The surface this nanobody covers on its target, a GatB/YqeY domain-containing protein, is largely helical, with exposed leucine, alanine and isoleucine side chains set among charged ones. Every structure and binding outcome described here comes from prediction, and none has been measured.

Target sequence: MTLREKLNAAVKDAMRAKEQRKLSTLRLILAAVKDRDIVRRTESDERDDDLIISEIMARMIKQRHDSIKAYEEGGRLELAEKEREEIDIISAFLPRQLGDEEIETACQAVVDELEATALKDIGRCMAVLKERHVGQMDFAKASQKVKAILST

Starting nanobody: EVQVVESGGGLVQPGGSLRLSCAASGFTSDTRIEMFGWYRQAPGNQHERVAIIFSGGDTIYPDSVKGRFTISRDNAKNTGYLQMNSLKSEDTAVYYCAATPDMASEDDYWGQGTQVTVSS

Here is the predicted structure of the unmutated complex.
């Protein structure tokens, strides 16, 4: 089953089970997918559909982590918990997310594999990381770690 | 042959109202439209999502229009509507309707767009 098919089936299941948080979150995913479909209608984009949707969901997770940080700093813990719930829902369609140590290991491995030595090489490194770890990795963190590796 | 046709655009003063219609035709009686969406594009800008309504009646609005715009649908007529109140000059754009019969599909049916101009 494609990721679109999985998401659509999950919407129907959430409607039947009356799981309002899950339904609302899934519909936000599908709305973001539709926004991307509009861009593809006017621009040629030949990438695999599951890859594109995985990137959309990974961005949504990242945004929610940022929101959690802001809500916790502002004392809005009930909103932070709602964001955590949404992350759990989205994550069910993606592979396990890499932690900071795993990101650093992956970054070092790509730098070694490509024999990258300078900051000019960061684009090559990031392209490989994105190809291998879409939906599993915070690429802003990965970029920082690759820059740190290449600066020593 | 599936077609989507927008109507109801025009020139209106700030604070005024317009009601856009999105008539979808060419679907079989067994095919349900899962989503109507309204999008807009002003010159020099990318498309902005304005409203979505799902077959169950749930809606999504961005903050820029929340409280001012209301999307609705008439399933018997396969028609979506956008009621736009308290219009601002910033709402000036071409408004497009999309009808999606299956959220798992990449296939969308779009209209030609209808111009909305908010100017004194």
């Amino acid at each position: 089953m494609t990721l679109r098919e999985k998401l659509n089936a999950a919407v129907k299941d959430a409607m039947r089970a009356k799981e309002q948080r899950k339904l609302s979150t899934l519909r936000l995913i599908l709305a973001a997918v539709k926004d991307r479909d509009i861009v593809r209608r006017t621009e040629s984009d030949e990438r695999d559909d599951d890859l594109i949707i995985s990137e959309i969901m990974a961005r949504m997770i990242k945004q929610r982590h940022d929101s959690i940080k802001a809500y916790e700093e502002g004392g809005r813990l009930e909103l932070a918990e709602k964001e955590r719930e949404e992350i759990d829902i989205i994550s069910a369609f993606l592979p396990r997310q890499l932690g900071d140590e795993e990101i650093e290991t992956a970054c070092q491995a790509v730098v070694d594999e490509l024999e990258a030595t300078a900051l000019k090489d960061i684009g090559r490194c990031m392209a490989v990381l994105k190809e291998r770890h879409v939906g599993q990795m915070d690429f802003a963190k990965a970029s920082q770690k690759v820059k740190a590796i290449l600066s020593t | 042959e599936v077609q989507v046709v927008e109507s109801g655009g025009g020139l209106v003063q700030p604070g005024g109202s317009l009601r856009l219609s999105c008539a979808a035709s060419g679907f079989t009686s067994d095919t349900r439209i899962e989503m109507f969406g309204w999008y807009r594009q002003a010159p020099g800008n990318q498309h902005e999502r304005v409203a979505i309504i799902f077959s169950g009646g749930d809606t999504i609005y961005p903050d820029s229009v929340k409280g001012r715009f209301t999307i609705s649908r008439d399933n018997a007529k396969n028609t979506g509507y956008l009621q736009m109140n308290s219009l601002k000059s910033e709402d000036t754009a071409v408004y497009y309707c999309a009808a999606t019969p299956d959220m798992a599909s990449e296939d969308d049916y779009w209209g030609q767009g209808t111009q909305v101009t908010v100017s004194s």

Numbering runs sequentially along each chain, not by an antibody scheme. Initially, the binder's CDR2 loop lies against target Arg27, Leu28 and Ala31, while CDR3 reaches Arg4, Asn8, Leu30 and Lys34. The framework covers target Asp35, Ile38 and Arg41. Each mutant is made from, and compared with, the parent sequence, meaning the best design so far.

## Mutant 1: F54I and I60V

Both edits shrink hydrophobic CDR2 side chains: Phe54 rests on target Arg27, and Ile60 on target Leu28. Predicted affinity decreases. No reliable pose emerges, so poorer packing is only an inference, and neither edit can be blamed alone.

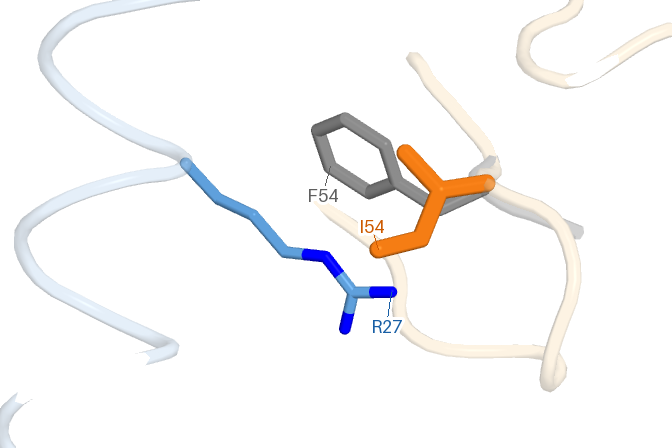
F54I is overlaid on the parent pose near target Arg27, with the old side chain gray, the new one orange and the target blue. Here and below, any dashes link polar atoms that lie close in one sampled model; the description keeps to bonds found in a majority of the models.

## Mutant 2: G56D and M103G

In CDR2, Gly56 only grazes target Arg27; in CDR3, Met103 lies against target Leu30 and Lys34. Together the edits bring a predicted gain, and both enter the parent sequence.

Asp56 forms a salt bridge with Arg27, while Gly103 merely brushes target Asn8. Binder Ile60 also reaches Arg27, and binder Asp102 pairs with target Lys12. The new charge pairs may outweigh the lost methionine packing, though the edits' effects cannot be separated.

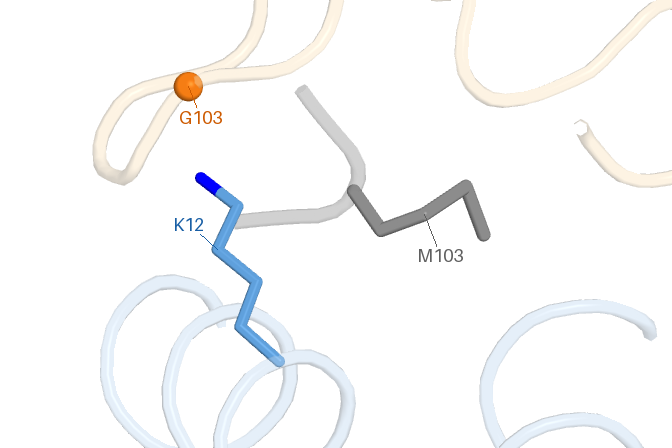
M103G is shown with target Lys12, the old binder overlaid on the new pose.

## Mutant 3: S55M and D56N

These CDR2 edits enlarge Ser55, which skims target Met15, and neutralize Asp56, the partner of target Arg27. The result is a large predicted loss, with no dependable pose. Asparagine resembles aspartate in shape but cannot form a salt bridge, which may be the cause; the bulkier methionine could also contribute.

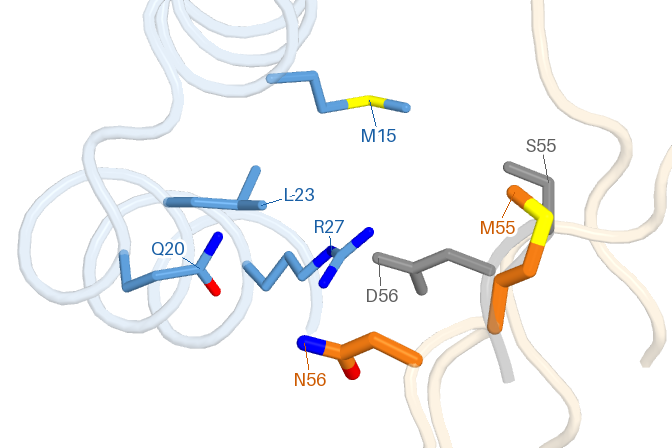
S55M and D56N appear with target Met15, Gln20, Leu23 and Arg27.

## Mutant 4: E34W

Binder Glu34, in CDR1, has only marginal contact with target Arg27. With tryptophan here, predicted affinity decreases. The new ring meets target Leu30, but binder Ile60 loses target Leu28. The bulk may disturb neighboring packing, and removing an acid near Arg27 may add to the cost.

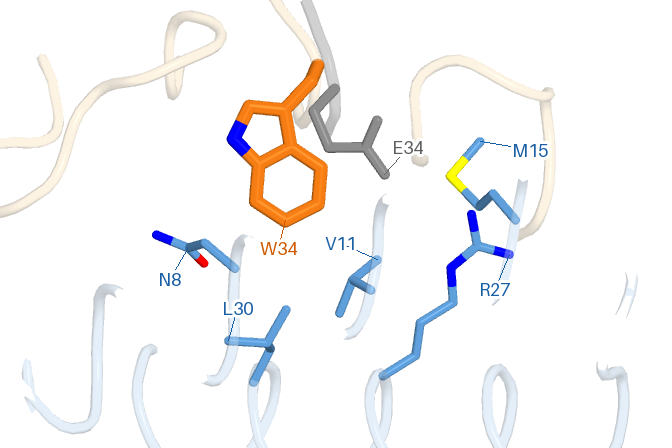
E34W is shown among target Asn8, Val11, Met15, Arg27 and Leu30.

## Mutant 5: I60T

Threonine replaces CDR2's Ile60, which leans on target Arg27 and Leu28. Predicted affinity decreases sharply, and the binder cannot be placed with confidence. Threonine keeps the branched shape but is smaller and polar, suggesting that this spot needs a hydrophobic side chain.

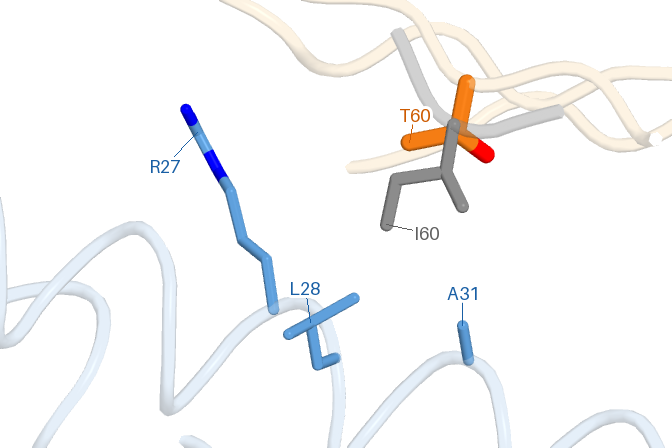
I60T appears beside target Arg27, Leu28 and Ala31.

## Mutant 6: F54E

This edit swaps the ring of binder Phe54, lying against target Arg27, for an acid. A large predicted loss follows, leaving no trustworthy pose. Arginine offers a flat guanidinium group and a hydrocarbon stem as well as a charge, and a ring probably covers these better than glutamate does.

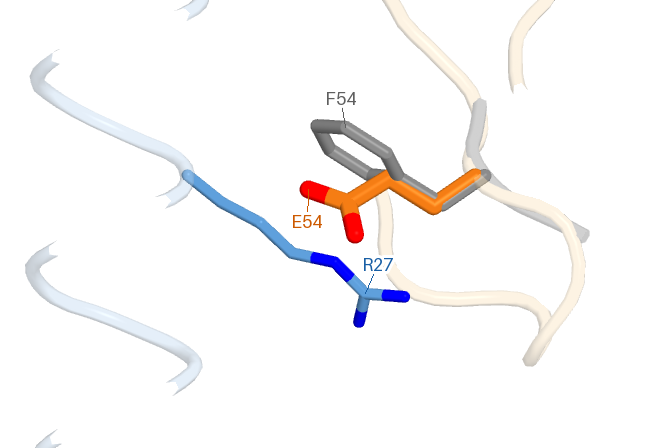
F54E is overlaid on the parent pose beside target Arg27.

## Mutant 7: D108E

In CDR3, Asp108 touches and charge-pairs with target Lys34, but also sits near the acidic target Asp37. Lengthening it leaves predicted affinity about the same, and the parent sequence stands. Glu108 loses the lysine and stays near Asp37, so the contacts do not explain the tolerance.

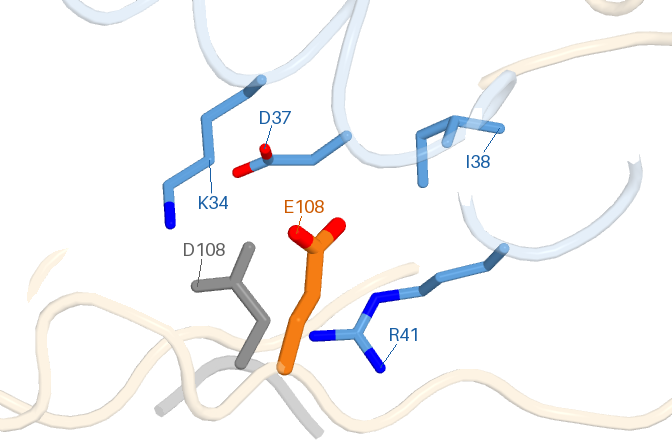
D108E is shown with target Lys34, Asp37, Ile38 and Arg41.

## Mutant 8: E106S

Serine replaces CDR3's Glu106, which has no persistent target contact in the parent sequence. There is no appreciable predicted change, and the edit is not kept. Ser106 finds no stable partner either, which probably explains the indifference.

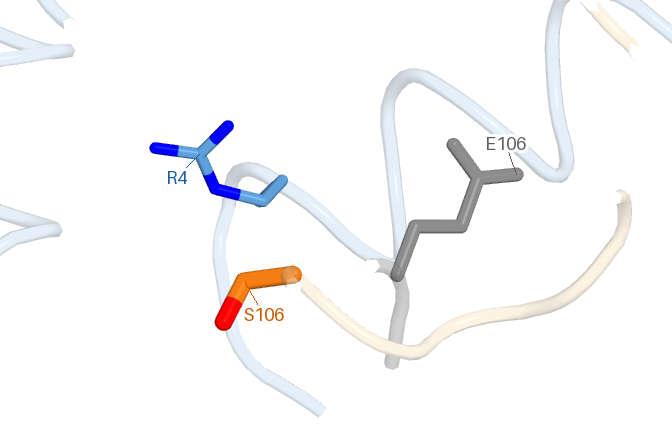
E106S appears with target Arg4, the old binder overlaid on the new pose.

## Mutant 9: G103F

Binder Gly103, scarcely in contact with target Asn8, is given an aromatic side chain. Predicted affinity increases, and Phe103 joins the parent sequence.

The ring settles against target Asn8, Leu30 and Lys34, plausibly covering surface that glycine leaves bare, including the lysine's hydrocarbon stem. Elsewhere, binder Glu106 meets target Asp49, while binder Ile60 and Asp102 lose target Leu28 and Lys12, respectively.

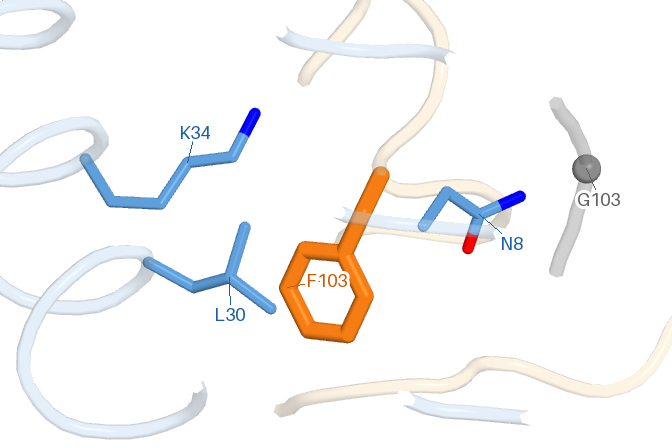
G103F is shown with target Asn8, Leu30 and Lys34, the old binder overlaid on the new pose.

## Mutant 10: F54Q and T100Y

Binder Phe54 covers target Arg27, and Thr100, in CDR3, rests against target Lys34. Changing both produces a large predicted loss and no reliable pose. Removing the Phe54 ring could account for this, as with F54E, but crowding by tyrosine cannot be excluded.

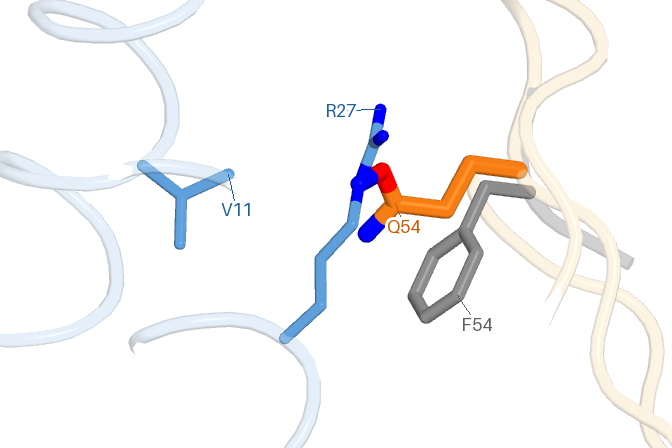
F54Q appears beside target Val11 and Arg27.

## Mutant 11: F103D and E106H

Binder Phe103 contacts target Asn8, Leu30 and Lys34. Binder Glu106 now touches target Arg4 and the like-charged Asp49, and pairs with target Arg40. The combined edits give a predicted loss.

Asp103 only grazes target Lys12, and His106 meets Asn8. Binder Asp102 trades its hydrogen bond to Asn8 for a salt bridge with Lys12, while binder Ala104 leaves target Glu5 and Asn8. Lost ring packing is a likely cause, though either edit could matter.

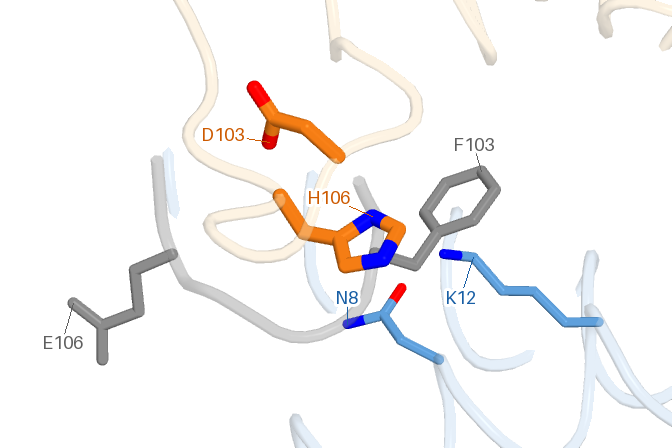
F103D and E106H appear with target Asn8 and Lys12, the old binder overlaid on the new pose.

## Mutant 12: F103D

Here binder Phe103 alone changes, removing the ring from target Asn8, Leu30 and Lys34. Predicted affinity decreases. Asp103 makes no lasting contact, binder Asp102 loses its hydrogen bond to Asn8, and binder Glu106 leaves target Asp49. This edit thus suffices for a loss without E106H, probably because a short acid cannot replace hydrophobic packing.

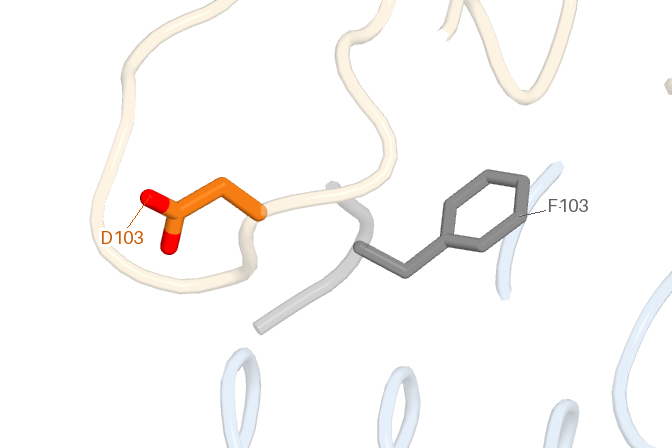
F103D is shown with the old binder overlaid on the new pose and no target residue near enough to draw.

## Mutant 13: F54D

Aspartate takes the place of binder Phe54 against target Arg27. The predicted loss is large, with no dependable pose to inspect. Both acids now fare alike, suggesting that opposite charge is no substitute for the ring, whatever the side chain's length.

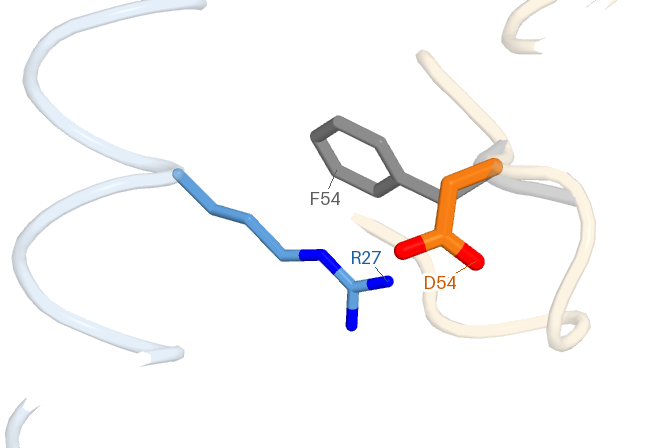
F54D is overlaid on the parent pose next to target Arg27.

## Mutant 14: D56Y

Binder Asp56, which pairs with target Arg27 and now also touches target Met15, becomes tyrosine. Predicted affinity decreases steeply, and the binder's placement is uncertain. Lost charge is a plausible cause shared with the D56N mutant, and tyrosine may also be too bulky here.

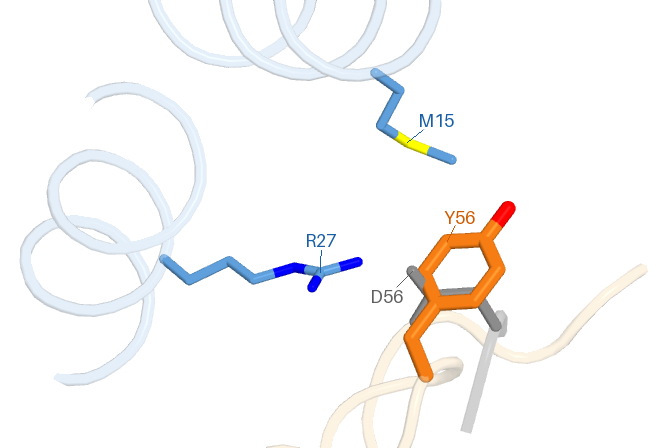
D56Y is shown with target Met15 and Arg27.

## Mutant 15: A104K

Lysine replaces CDR3's Ala104, which sits against target Glu5 and Asn8. Predicted affinity is essentially unchanged, so alanine stays.

Lys104 still touches Asn8 but approaches the positive target Lys12. Binder Phe103 gains a backbone hydrogen bond to Asn8 as binder Asp102 loses its own bond there, and binder Asp56 and Glu106 lose packing on target Met15 and Asp49, respectively. These shifts may roughly cancel.

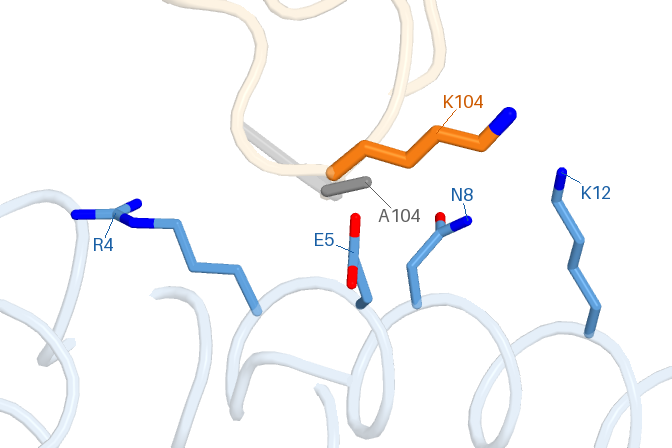
A104K appears among target Arg4, Glu5, Asn8 and Lys12.

## Mutant 16: T100D

Binder Thr100, lying against target Lys34, becomes an acid of similar size. This yields a predicted gain, and Asp100 is carried into the parent sequence.

It forms a salt bridge with Lys34, the likely source of the benefit. Binder Tyr39 also reaches Lys34, Phe103 reaches target Arg27, and Asp102 switches from target Asn8 to Lys12. Binder Ile52 and Asp56 give up target Ala31 and Met15, respectively.

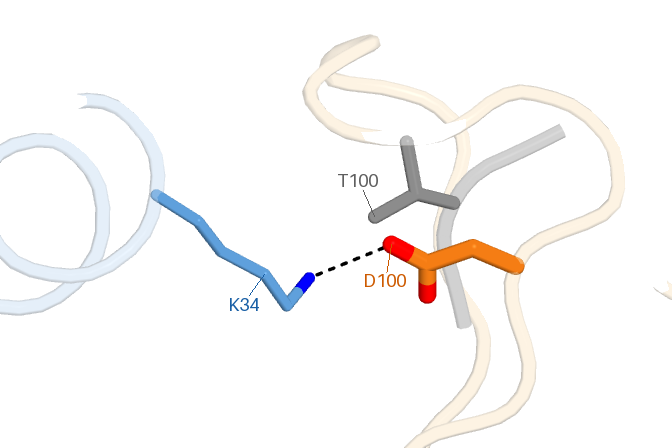
T100D is shown beside target Lys34.

## Mutant 17: S55V

Valine replaces binder Ser55, which is only just in reach of target Met15. Predicted affinity holds about level, and serine is retained. Val55 has no consistent target contact, so its added hydrophobic surface probably goes unused.

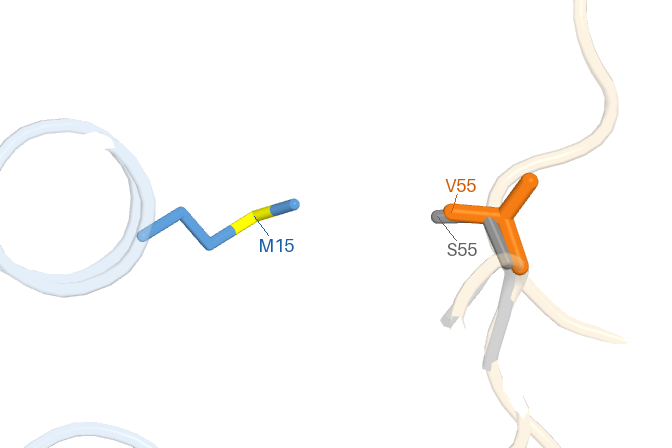
S55V is shown with target Met15.

## What this target wants

The best design is mutant 16, which carries G56D, T100D and M103F relative to the start. It shows a large predicted gain over the starting nanobody, with moderate confidence in the modelled interface.

Final sequence: EVQVVESGGGLVQPGGSLRLSCAASGFTSDTRIEMFGWYRQAPGNQHERVAIIFSDGDTIYPDSVKGRFTISRDNAKNTGYLQMNSLKSEDTAVYYCAADPDFASEDDYWGQGTQVTVSS

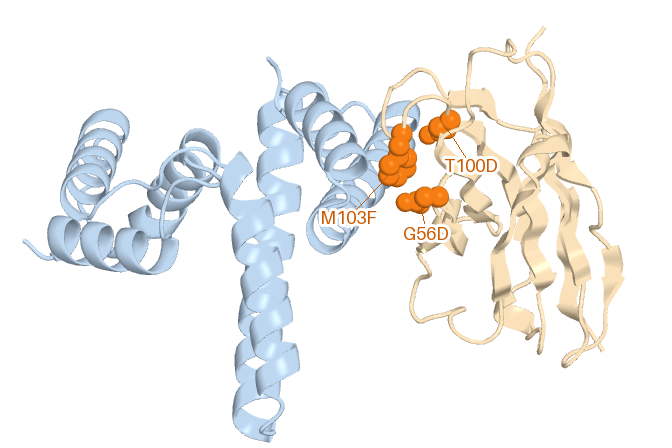
The final complex shows the target in pale blue, the binder in pale orange and the side chains that differ from the start as orange spheres.

The predictions favor surrounding target Arg27 and Lys34 with both acids and nonpolar packing. At Arg27, binder Glu34, Asp56 and Asp58 supply salt bridges, while aromatic Phe54 and hydrophobic Ile60 supply packing. At Lys34, binder Asp100 and Asp108 supply the charge, although position 108 also tolerates glutamate. An aromatic ring at binder position 103 spans both sites and covers target Leu30 and Ala31. The framework contacts, never edited, include Tyr39, His47 and Trp110 on target Ile38, and Arg49 paired with target Asp35.

The predictions disfavor trading the rings at binder positions 54 and 103 for acids, putting polar threonine at 60, or replacing the acids at 34 and 56 with bulky aromatics. The single edits tried at 55, 104 and 106 make little difference. Overall, they favor adding negative charge where a small binder residue already faces a basic target side chain, while keeping the hydrophobic contacts around it intact.